# Fitting a minibinder to ribosylnicotinamide kinase

This site on ribosylnicotinamide kinase from Bacteroidota mixes greasy side chains with charged ones and exposed backbone. A binder must cover the nonpolar surface without stranding polar groups that would otherwise bond to water. Nobody measured binding here: all structures and outcomes are a model's predictions.

Target sequence: MLKKVVILGPESTGKSTLAEALAKHFDCPWVPEFAREYVAKLTRPYTFDDLEEIARGQIRLEDLTALSTEQLLICDTDLLVLKVWSQHKYGTVSPWIEEQIGKRKYDLYLVTDIDIPWSADPQREYPEPEMRQYFFDWYKKLAAESGVPYRIISGKEKERKALAVQIIQEQLIKIN

Starting binder, 74 residues: QRRRFSPEERREARKAFIRRKLRARFPDAPDDDLDEFVEPIAEITNGYDMVKAFLSNPRFRSEALEFLKAAVRQ

The predicted pose of the binder on its target:
């Protein structure tokens, strides 16, 4: 039975890098975050209504990618990101998105920590430390409330990969 | 009994799986069209590359057409 692992976490915590590394390690496909492509192609700022379109695209991207695997799928995010963005920016979440969150089934959440070594950037391309902690705590809460097992992924890139590989092998993949 | 899968065996198993899933979605697709599409699909691991592969194949693009419309409006 297919097992799905979702990587959650604040922006700039290396989710996509980790997802791709895990996919390579396990020789399985991975699902990028659809929002990046969607927003990159807009000629205008996104709106509340765009979040539902992003959700539809993420669901379809995940389902299309799952066609190529019987065993393991690594997902760079799920719909919980859109719930967080919608609630934070608009104070509300589409009932349809909430419904889809309840219908999607996952086997493990890996929540990326904000313990990446500090690097001063006077141009401020990354969120303030308080905002990173705020979103990290929110993702942890959502993962805990989901009823799906979750683990925190900390450390530098190699340490994060090694820990995630160990967790996936111990908790999801029984090769006997 | 232990299972030991060579890279070639894993690839062939993956191709067989993809073929079964596509046949279920496209019951009338010619065998040759399936086999020709499955060959490159089995090499793809990134979901965006999967979308691109579907969109570039006239027979199977319908699975990915909704990805074209999202950025056109507003």
């Amino acid at each position: 039975m297919l097992k799905k692992v979702v990587i959650l976490g604040p922006e700039s915590t290396g989710k996509s890098t980790l997802a791709e590394a895990l996919a390579k390690h396990f020789d399985c496909p991975w699902v990028p975050e659809f929002a990046r492509e969607y927003v990159a192609k807009l000629t205008r700022p996104y709106t509340f209504d765009d979040l539902e379109e992003i959700a539809r695209g993420q669901i379809r991207l995940e389902d299309l990618t799952a066609l190529s695997t019987e065993q393991l799928l690594i997902c760079d995010t799920d719909l919980l990101v859109l719930k967080v963005w919608s609630q934070h920016k608009y104070g509300t979440v589409s009932p349809w998105i909430e419904e889809q969150i309840g219908k999607r089934k996952y086997d493990l959440y890996l929540v990326t920590d904000i313990d990446i070594p500090w690097s001063a950037d006077p141009q401020r391309e990354y969120p303030e430390p308080e905002m990173r902690q705020y979103f990290f705590d929110w993702y942890k809460k959502l993962a805990a409330e989901s009823g799906v097992p979750y683990r925190i992924i900390s450390g530098k890139e190699k340490e994060r990969k090694a820990l995630a590989v160990q967790i996936i092998q111990e908790q999801l993949i029984k090769i006997n | 009994q232990r299972r030991r899968f060579s890279p070639e065996e894993r690839r062939e198993a993956r191709k067989a799986f993809i073929r079964r899933k596509l046949r279920a979605r496209f019951p009338d697709a010619p065998d040759d069209d399936l086999d020709e599409f499955v060959e490159p699909i089995a090499e793809i691991t990134n979901g965006y590359d999967m979308v691109k592969a579907f969109l570039s194949n006239p027979r199977f693009r319908s699975e990915a057409l909704e990805f074209l419309k999202a950025a056109v409006r507003q």

Each mutant is built on the incumbent, the best design so far, and compared with it. Target residues are labelled as such; all others are the binder's.

## The central loop and helix 3

Problem: Thr45 touches target Cys28 and pairs backbones with target Trp30. Tyr48 rests on target Pro32, Phe34, Glu37 and Leu61 and hydrogen-bonds to nearby backbone. What follows from Thr45 to Arg and Tyr48 to Phe?

Solution: Predicted binding is stronger, and this mutant becomes the incumbent. Arg45 keeps the pairing and adds a salt bridge and backbone hydrogen bond with target Asp27. Phe48 keeps the packing without the hydrogen bonds. Charge pairing plausibly helps, though neither mutation is isolated.

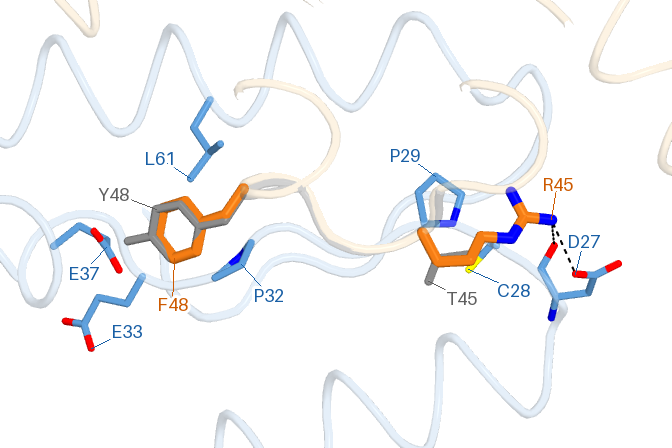
Thr45 to Arg and Tyr48 to Phe near target Asp27, Pro32 and Leu61, with old side chains gray, new ones orange and target residues blue. Throughout, dashed lines are the polar contacts of just the one model drawn; the text follows the consensus of the predictions, so the two can differ.

Problem: Ile18 contacts target Ser68, Arg45 holds target Asp27, Gly47 pairs with target Trp30, and Phe54 covers target Leu64. How do Ile18 to Thr, Arg45 to Lys, Gly47 to Ser and Phe54 to Tyr fare?

Solution: Binding is predicted to be much weaker. Thr18 only grazes the target, while Lys45 keeps the salt bridge and Tyr54 its packing. Ser47 adds hydrogen bonds, including one to target Thr65, but may crowd the closely paired backbones.

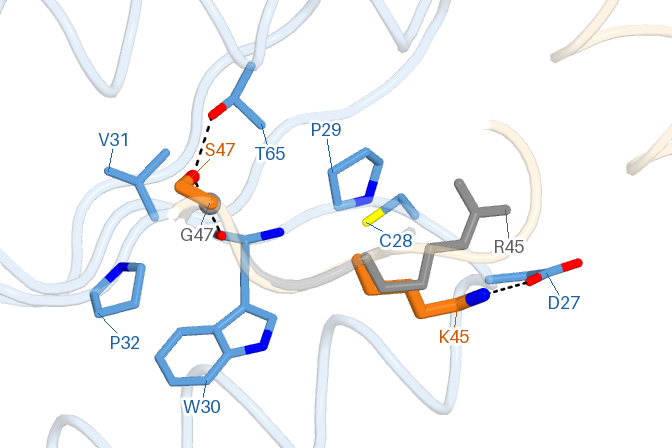
Arg45 to Lys and Gly47 to Ser beside target Asp27, Trp30 and Thr65.

Problem: Arg4 has no steady partner, Asn46 touches target Trp30, Met50 touches target Leu64, and Arg73 forms a salt bridge with target Glu53. What about Arg4 to Asp, Asn46 to Ser, Met50 to Ile and Arg73 to Asn?

Solution: Predicted binding is essentially unchanged, so the incumbent stays. Ser46 still meets target Trp30, and Ile50 moves to target Thr65. Asn73 loses its bridge, which may be dispensable or offset by one gained between Glu66 and target Arg60.

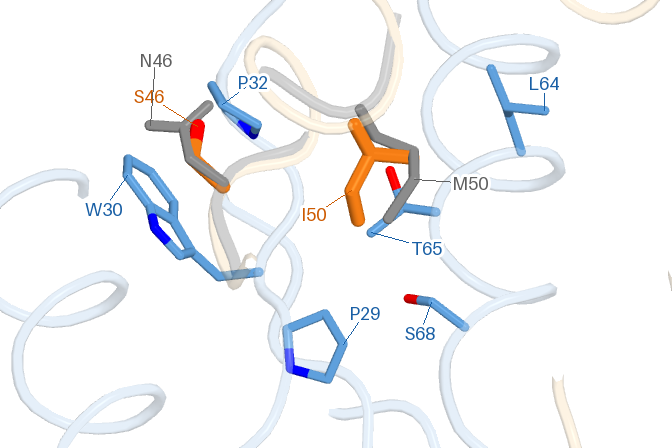
Asn46 to Ser and Met50 to Ile near target Trp30, Leu64 and Thr65.

Problem: Asn46 lies against target Trp30, and Leu68 in helix 4 has no steady contact. What do Asn46 to Ser and Leu68 to Met do?

Solution: The model predicts weaker binding. Ser46 just brushes target Trp30 and Pro32, and Met68 finds no partner. Since the previous mutant tolerated serine, the contacts offer no clear explanation.

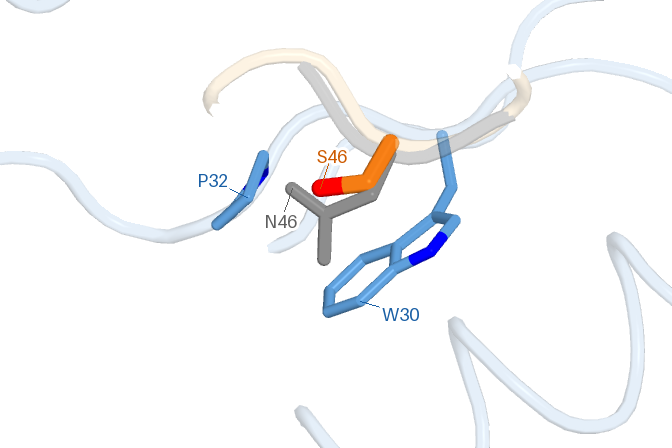
Asn46 to Ser beside target Trp30 and Pro32.

Problem: Ala16 makes no lasting contact, while Met50 leans on target Leu64. How does Ala16 to Arg with Met50 to Ile compare?

Solution: Predicted binding weakens. Arg16 stays unengaged, Ile50 meets target Pro29, Thr65 and Ser68, and the binder shifts, breaking the bridge from Arg14 to target Asp27. Isoleucine was tolerated earlier, so the combination may matter.

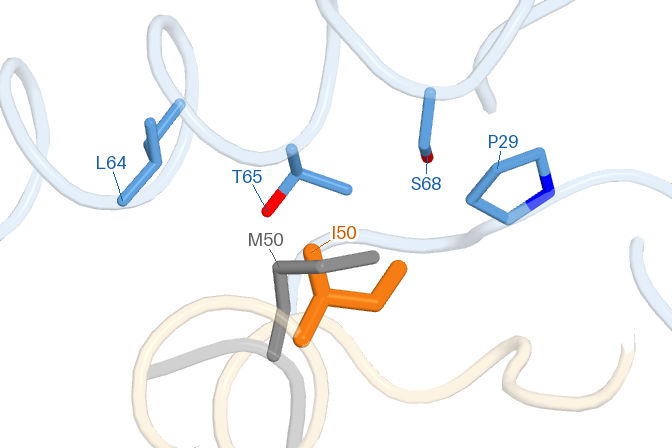
Met50 to Ile among target Pro29, Leu64, Thr65 and Ser68.

## Helix 1 and the middle of the interface

Problem: Phe17 spans target Leu67, Ser68, Thr69 and Glu70, and Arg73 pairs with target Glu53. What comes of Phe17 to Leu and Arg73 to Gln?

Solution: Much weaker binding is predicted. Leu17 reaches only target Thr69 and Glu70, and Gln73 lets go. Losing Arg73 was tolerated before, pointing to the missing ring, whose flat face probably suits this stretch.

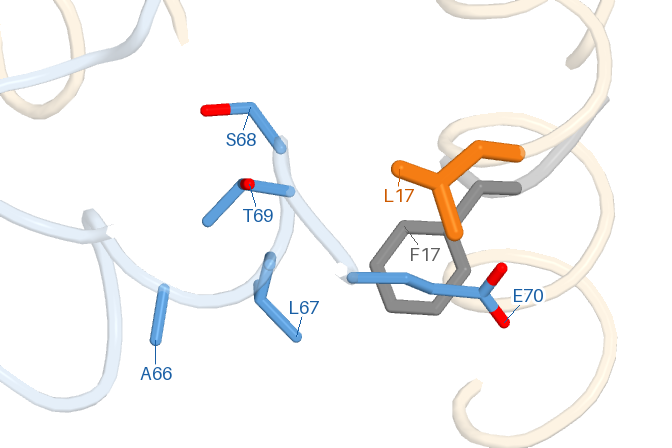
Phe17 to Leu against target Leu67 through Glu70.

Problem: Gly47 bonds to the backbone of target Trp30, and Phe54 sits on target Leu64. What is the effect of Gly47 to His and Phe54 to Gln?

Solution: Predicted binding is far weaker, and the model cannot place the binder reliably. Histidine may not fit where glycine sat, and glutamine is probably a poorer cover for leucine.

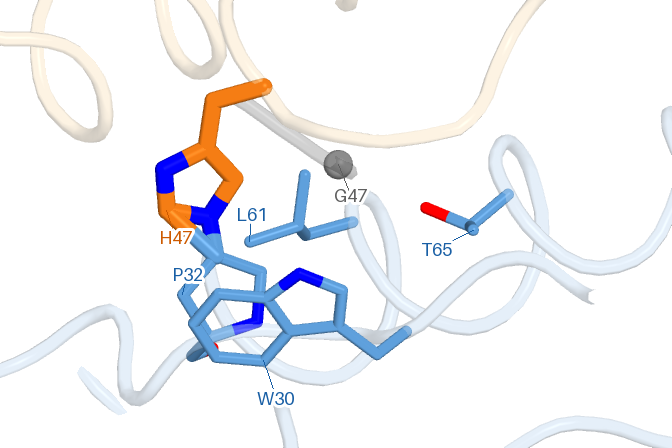
Gly47 to His near target Trp30, Pro32, Leu61 and Thr65.

Problem: Arg14 pairs with target Asp27, Phe17 covers target Leu67 through Glu70, Arg73 pairs with target Glu53, and Gln74 touches target Lys41 and Leu42. How do Arg14 to Lys, Phe17 to Pro, Arg73 to Gln and Gln74 to Asn perform?

Solution: This mutant's predicted binding is weaker. Both salt bridges go, Asn74 disengages, and Pro17 touches only target Glu70. Proline also tends to disrupt helices, so it is unclear why this costs less than the Leu17 mutant.

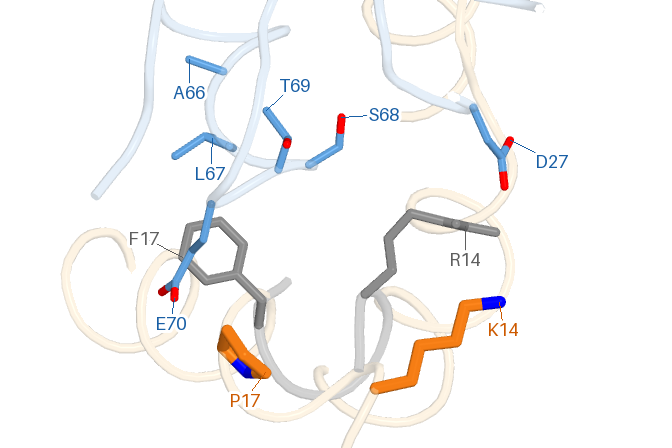
Arg14 to Lys and Phe17 to Pro near target Asp27 and Leu67 through Glu70.

Problem: Arg3 is unengaged, Arg45 holds target Asp27, Arg73 meets target Glu53, and Gln74 meets target Lys41 and Leu42. What happens with Arg3 to Gln, Arg45 to Lys, Arg73 to Tyr and Gln74 to Arg?

Solution: Predicted binding holds about level, and the incumbent remains. Lys45 preserves the salt bridge, suggesting that either positive side chain serves. Tyr73 and Arg74 lose their contacts, which apparently contribute little.

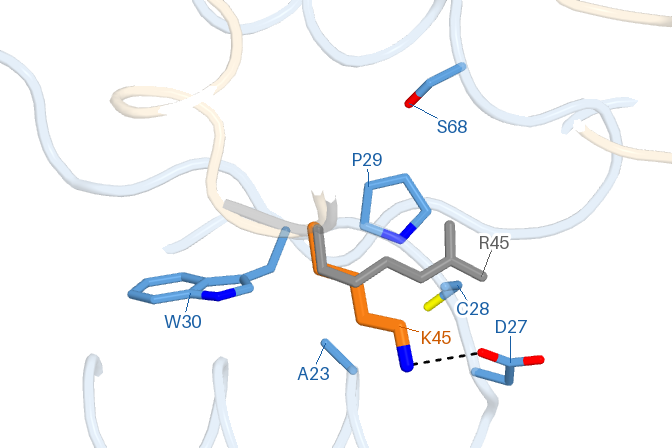
Arg45 to Lys beside target Asp27, Cys28, Pro29 and Trp30.

## Helices 3 and 4

Problem: Arg45 pairs with target Asp27, Phe48 fills the patch around target Phe34, Phe54 covers target Leu64, and Glu63 grazes that leucine. What results from Arg45 to Lys, Phe48 to Met, Phe54 to Ile and Glu63 to Pro?

Solution: Binding comes out weaker in the prediction. The binder shifts; Lys45 keeps its bridge and Met48 its partners, but Ile54 and Pro63 make no steady contact. Met50 also leaves target Leu64, so uncovering that leucine may be costly.

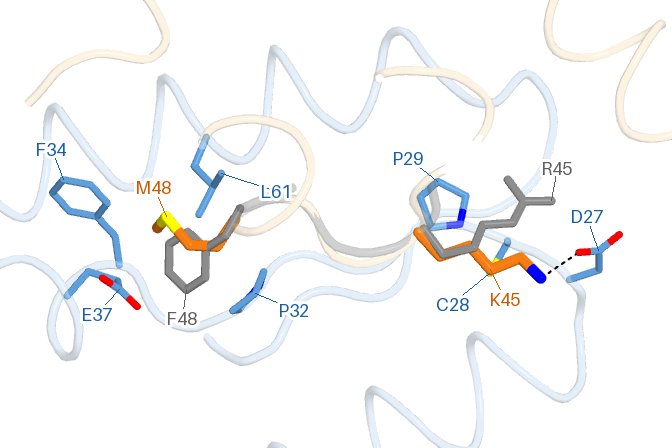
Arg45 to Lys and Phe48 to Met near target Asp27, Phe34 and Leu61.

Problem: Arg3 is free, Gly47 pairs with target Trp30, Phe48 lies by target Phe34, and Glu63 skims target Leu64. What about Arg3 to Tyr, Gly47 to Ala, Phe48 to Trp and Glu63 to Tyr?

Solution: Predicted binding is much weaker, with no trustworthy placement on the target. Extra bulk at neighboring positions 47 and 48 may prevent the backbones from meeting.

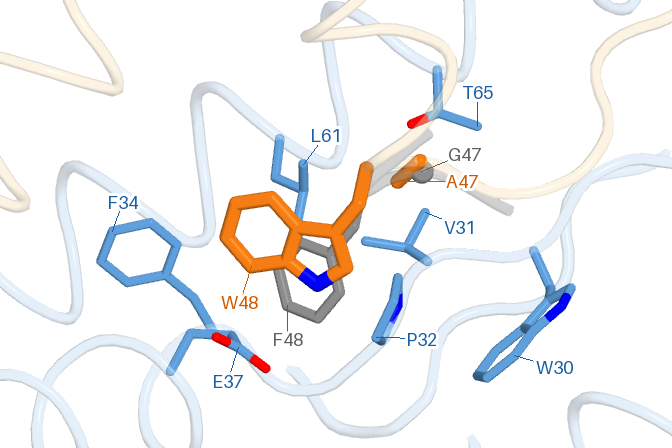
Gly47 to Ala and Phe48 to Trp near target Trp30, Phe34 and Leu61.

Problem: Ala13 has no partner, Arg45 holds target Asp27, Val51 touches target Leu64, and Phe67 contacts target Phe34, Gly57, Arg60 and Leu61. How do Ala13 to Arg, Arg45 to Thr, Val51 to Leu and Phe67 to Tyr fare?

Solution: The prediction is for weaker binding. Leu51 adds target Leu61, but Tyr67 trades its old partners for target Leu67, and Thr45 loses the salt bridge. That loss fits a role for positive charge, without proving it.

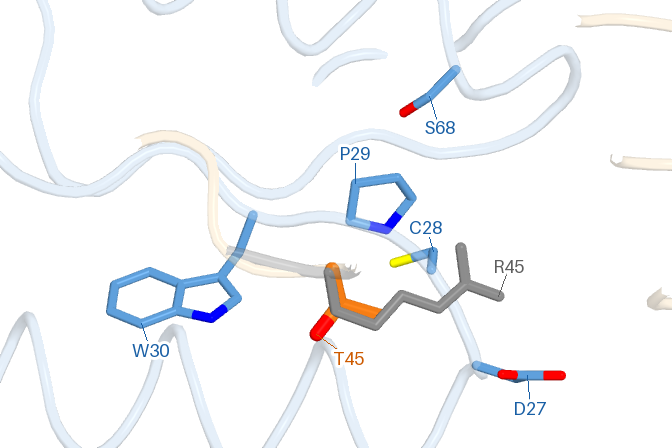
Arg45 to Thr beside target Asp27, Cys28 and Trp30.

Problem: Phe37 has no steady contact, Arg45 pairs with target Asp27, Phe48 packs against target Pro32, Phe34, Glu37 and Leu61, and Arg73 pairs with target Glu53. What follows from Phe37 to Met, Arg45 to Lys, Phe48 to Lys and Arg73 to Asn?

Solution: Far weaker binding is expected. The binder moves, and Lys48 touches only target Glu37. The mutations at 45 and 73 were tolerated before, so charge on this largely nonpolar patch is the likeliest cause, though Met37 could disturb the fold.

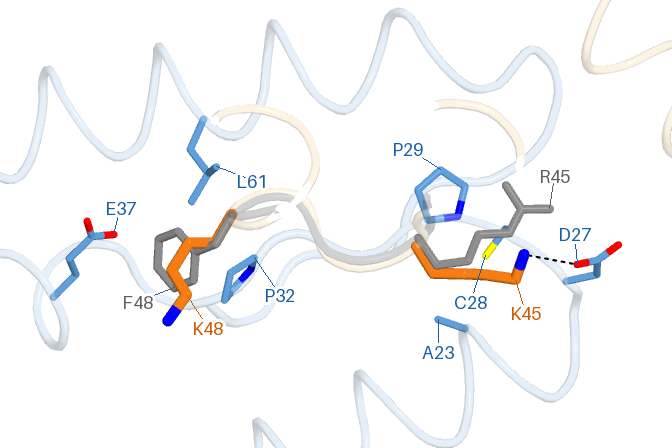
Arg45 to Lys and Phe48 to Lys near target Asp27, Pro32, Glu37 and Leu61.

Problem: Val51 touches target Leu64, while Ala13, Leu68 and Ala71 have no steady partners. What do Ala13 to Arg, Val51 to Gln, Leu68 to Met and Ala71 to Ser do?

Solution: Predicted binding strengthens, giving a new incumbent. The binder resettles, with Gln51 across target Leu61 and Leu64, Met68 against target Arg60, and Ser71 hydrogen-bonded to target Asp63. Arg13 stays free. Met68 made no contact earlier, so the gain may depend on the combination and its new position.

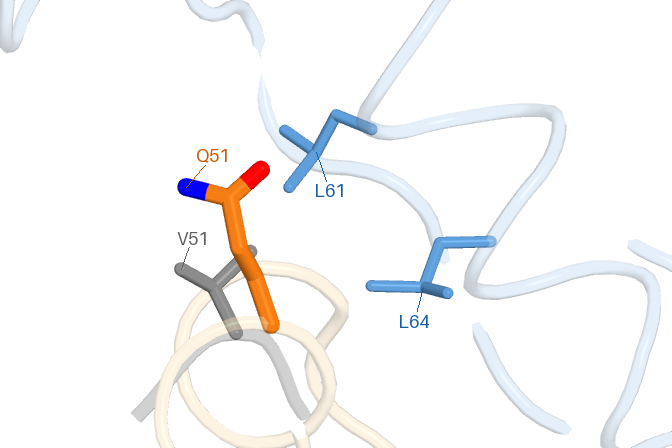
Val51 to Gln beside target Leu61 and Leu64.

## The N-terminus and the interface rim

Problem: Arg2, Arg3, Arg25 and Lys69 all lack steady contacts. How do Arg2 to Trp, Arg3 to Leu, Arg25 to Asn and Lys69 to Glu compare?

Solution: Stronger binding is predicted, and this mutant takes over. Trp2 touches target Gln71 and hydrogen-bonds to the backbone of target Phe26 and Asp27. Leu3 rests on target Phe26, Asn25 brushes target Leu67, and Glu69 forms a salt bridge with target Arg60. Added packing and complementary charge may both help.

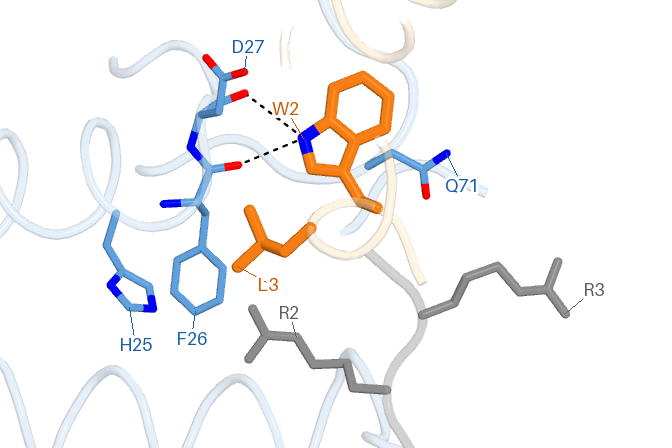
Arg2 to Trp and Arg3 to Leu near target Phe26, Asp27 and Gln71, with the old binder overlaid on the new pose.

Problem: Arg4 grazes target Asn176, and Ile18 contacts target Ser68. What comes of Arg4 to Phe and Ile18 to Gly?

Solution: Predicted binding is weaker. Neither new residue holds a contact, and Arg14 loses its hydrogen bond to the backbone of target Asp27. Glycine removes packing and may loosen helix 1.

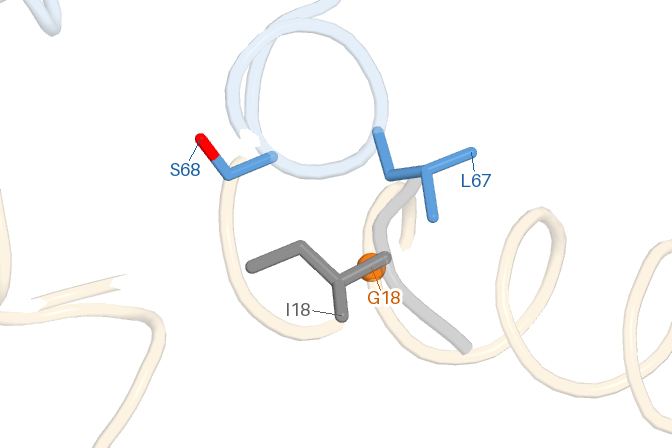
Ile18 to Gly beside target Leu67 and Ser68.

Problem: Arg4 skims target Asn176, Phe17 covers target Ser68 through Glu70, Phe48 lies by target Phe34, and Glu69 pairs with target Arg60. What about Arg4 to Val, Phe17 to Trp, Phe48 to Tyr and Glu69 to Phe?

Solution: The computed binding is weaker. Trp17 and Tyr48 gain hydrogen bonds to target backbone but lose target Ser68 and Phe34, respectively. Glu69's bridge disappears, as does that from Arg20 to target Glu70. The new bonds apparently cannot repay these losses.

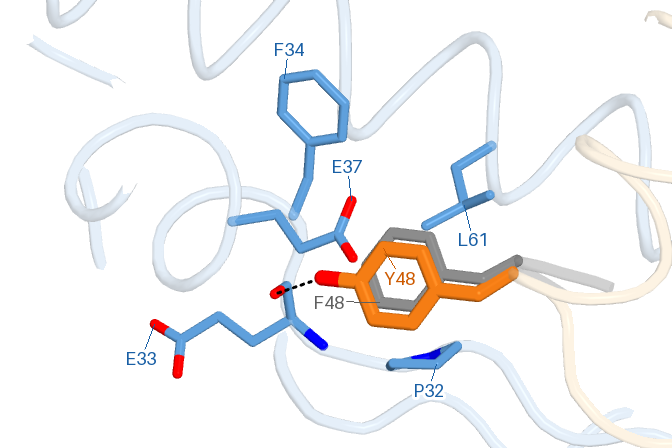
Phe48 to Tyr among target Pro32, Glu33, Phe34, Glu37 and Leu61.

## What this target wants

The best design is the mutant that introduced Trp2, Leu3, Asn25 and Glu69, and it retains Arg13, Arg45, Phe48, Gln51, Met68 and Ser71. Its interface is modelled confidently, and its predicted binding is far stronger than the starting binder's.

Final sequence: QWLRFSPEERRERRKAFIRRKLRANFPDAPDDDLDEFVEPIAEIRNGFDMQKAFLSNPRFRSEALEFMEASVRQ

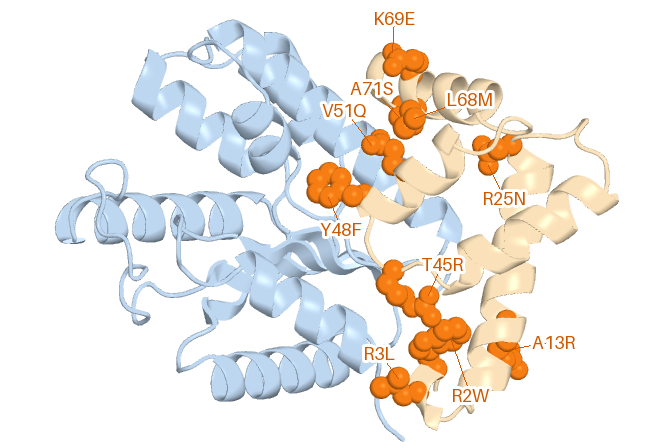
The final complex, with the target pale blue, the binder pale orange and side chains that differ from the start as orange spheres.

Because mutations came in groups, individual preferences remain inferences. The predictions favor backbone pairing with target Trp30, with a positive side chain at 45, glycine at 47 and phenylalanine at 48. They favor Phe17 and Ile18 around target Ser68, and Gln51, Phe54, Phe67 and Met68 covering target Leu64 and its neighbors. At the rim, they favor large nonpolar residues at 2 and 3, a small hydrogen-bonding residue at 71, and opposite charges facing target Asp27, Arg60 and Glu70.

They disfavor any side chain at 47, positive charge at 48, smaller residues at 17, 18 or 54, and trading established packing or salt bridges for extra hydrogen bonds.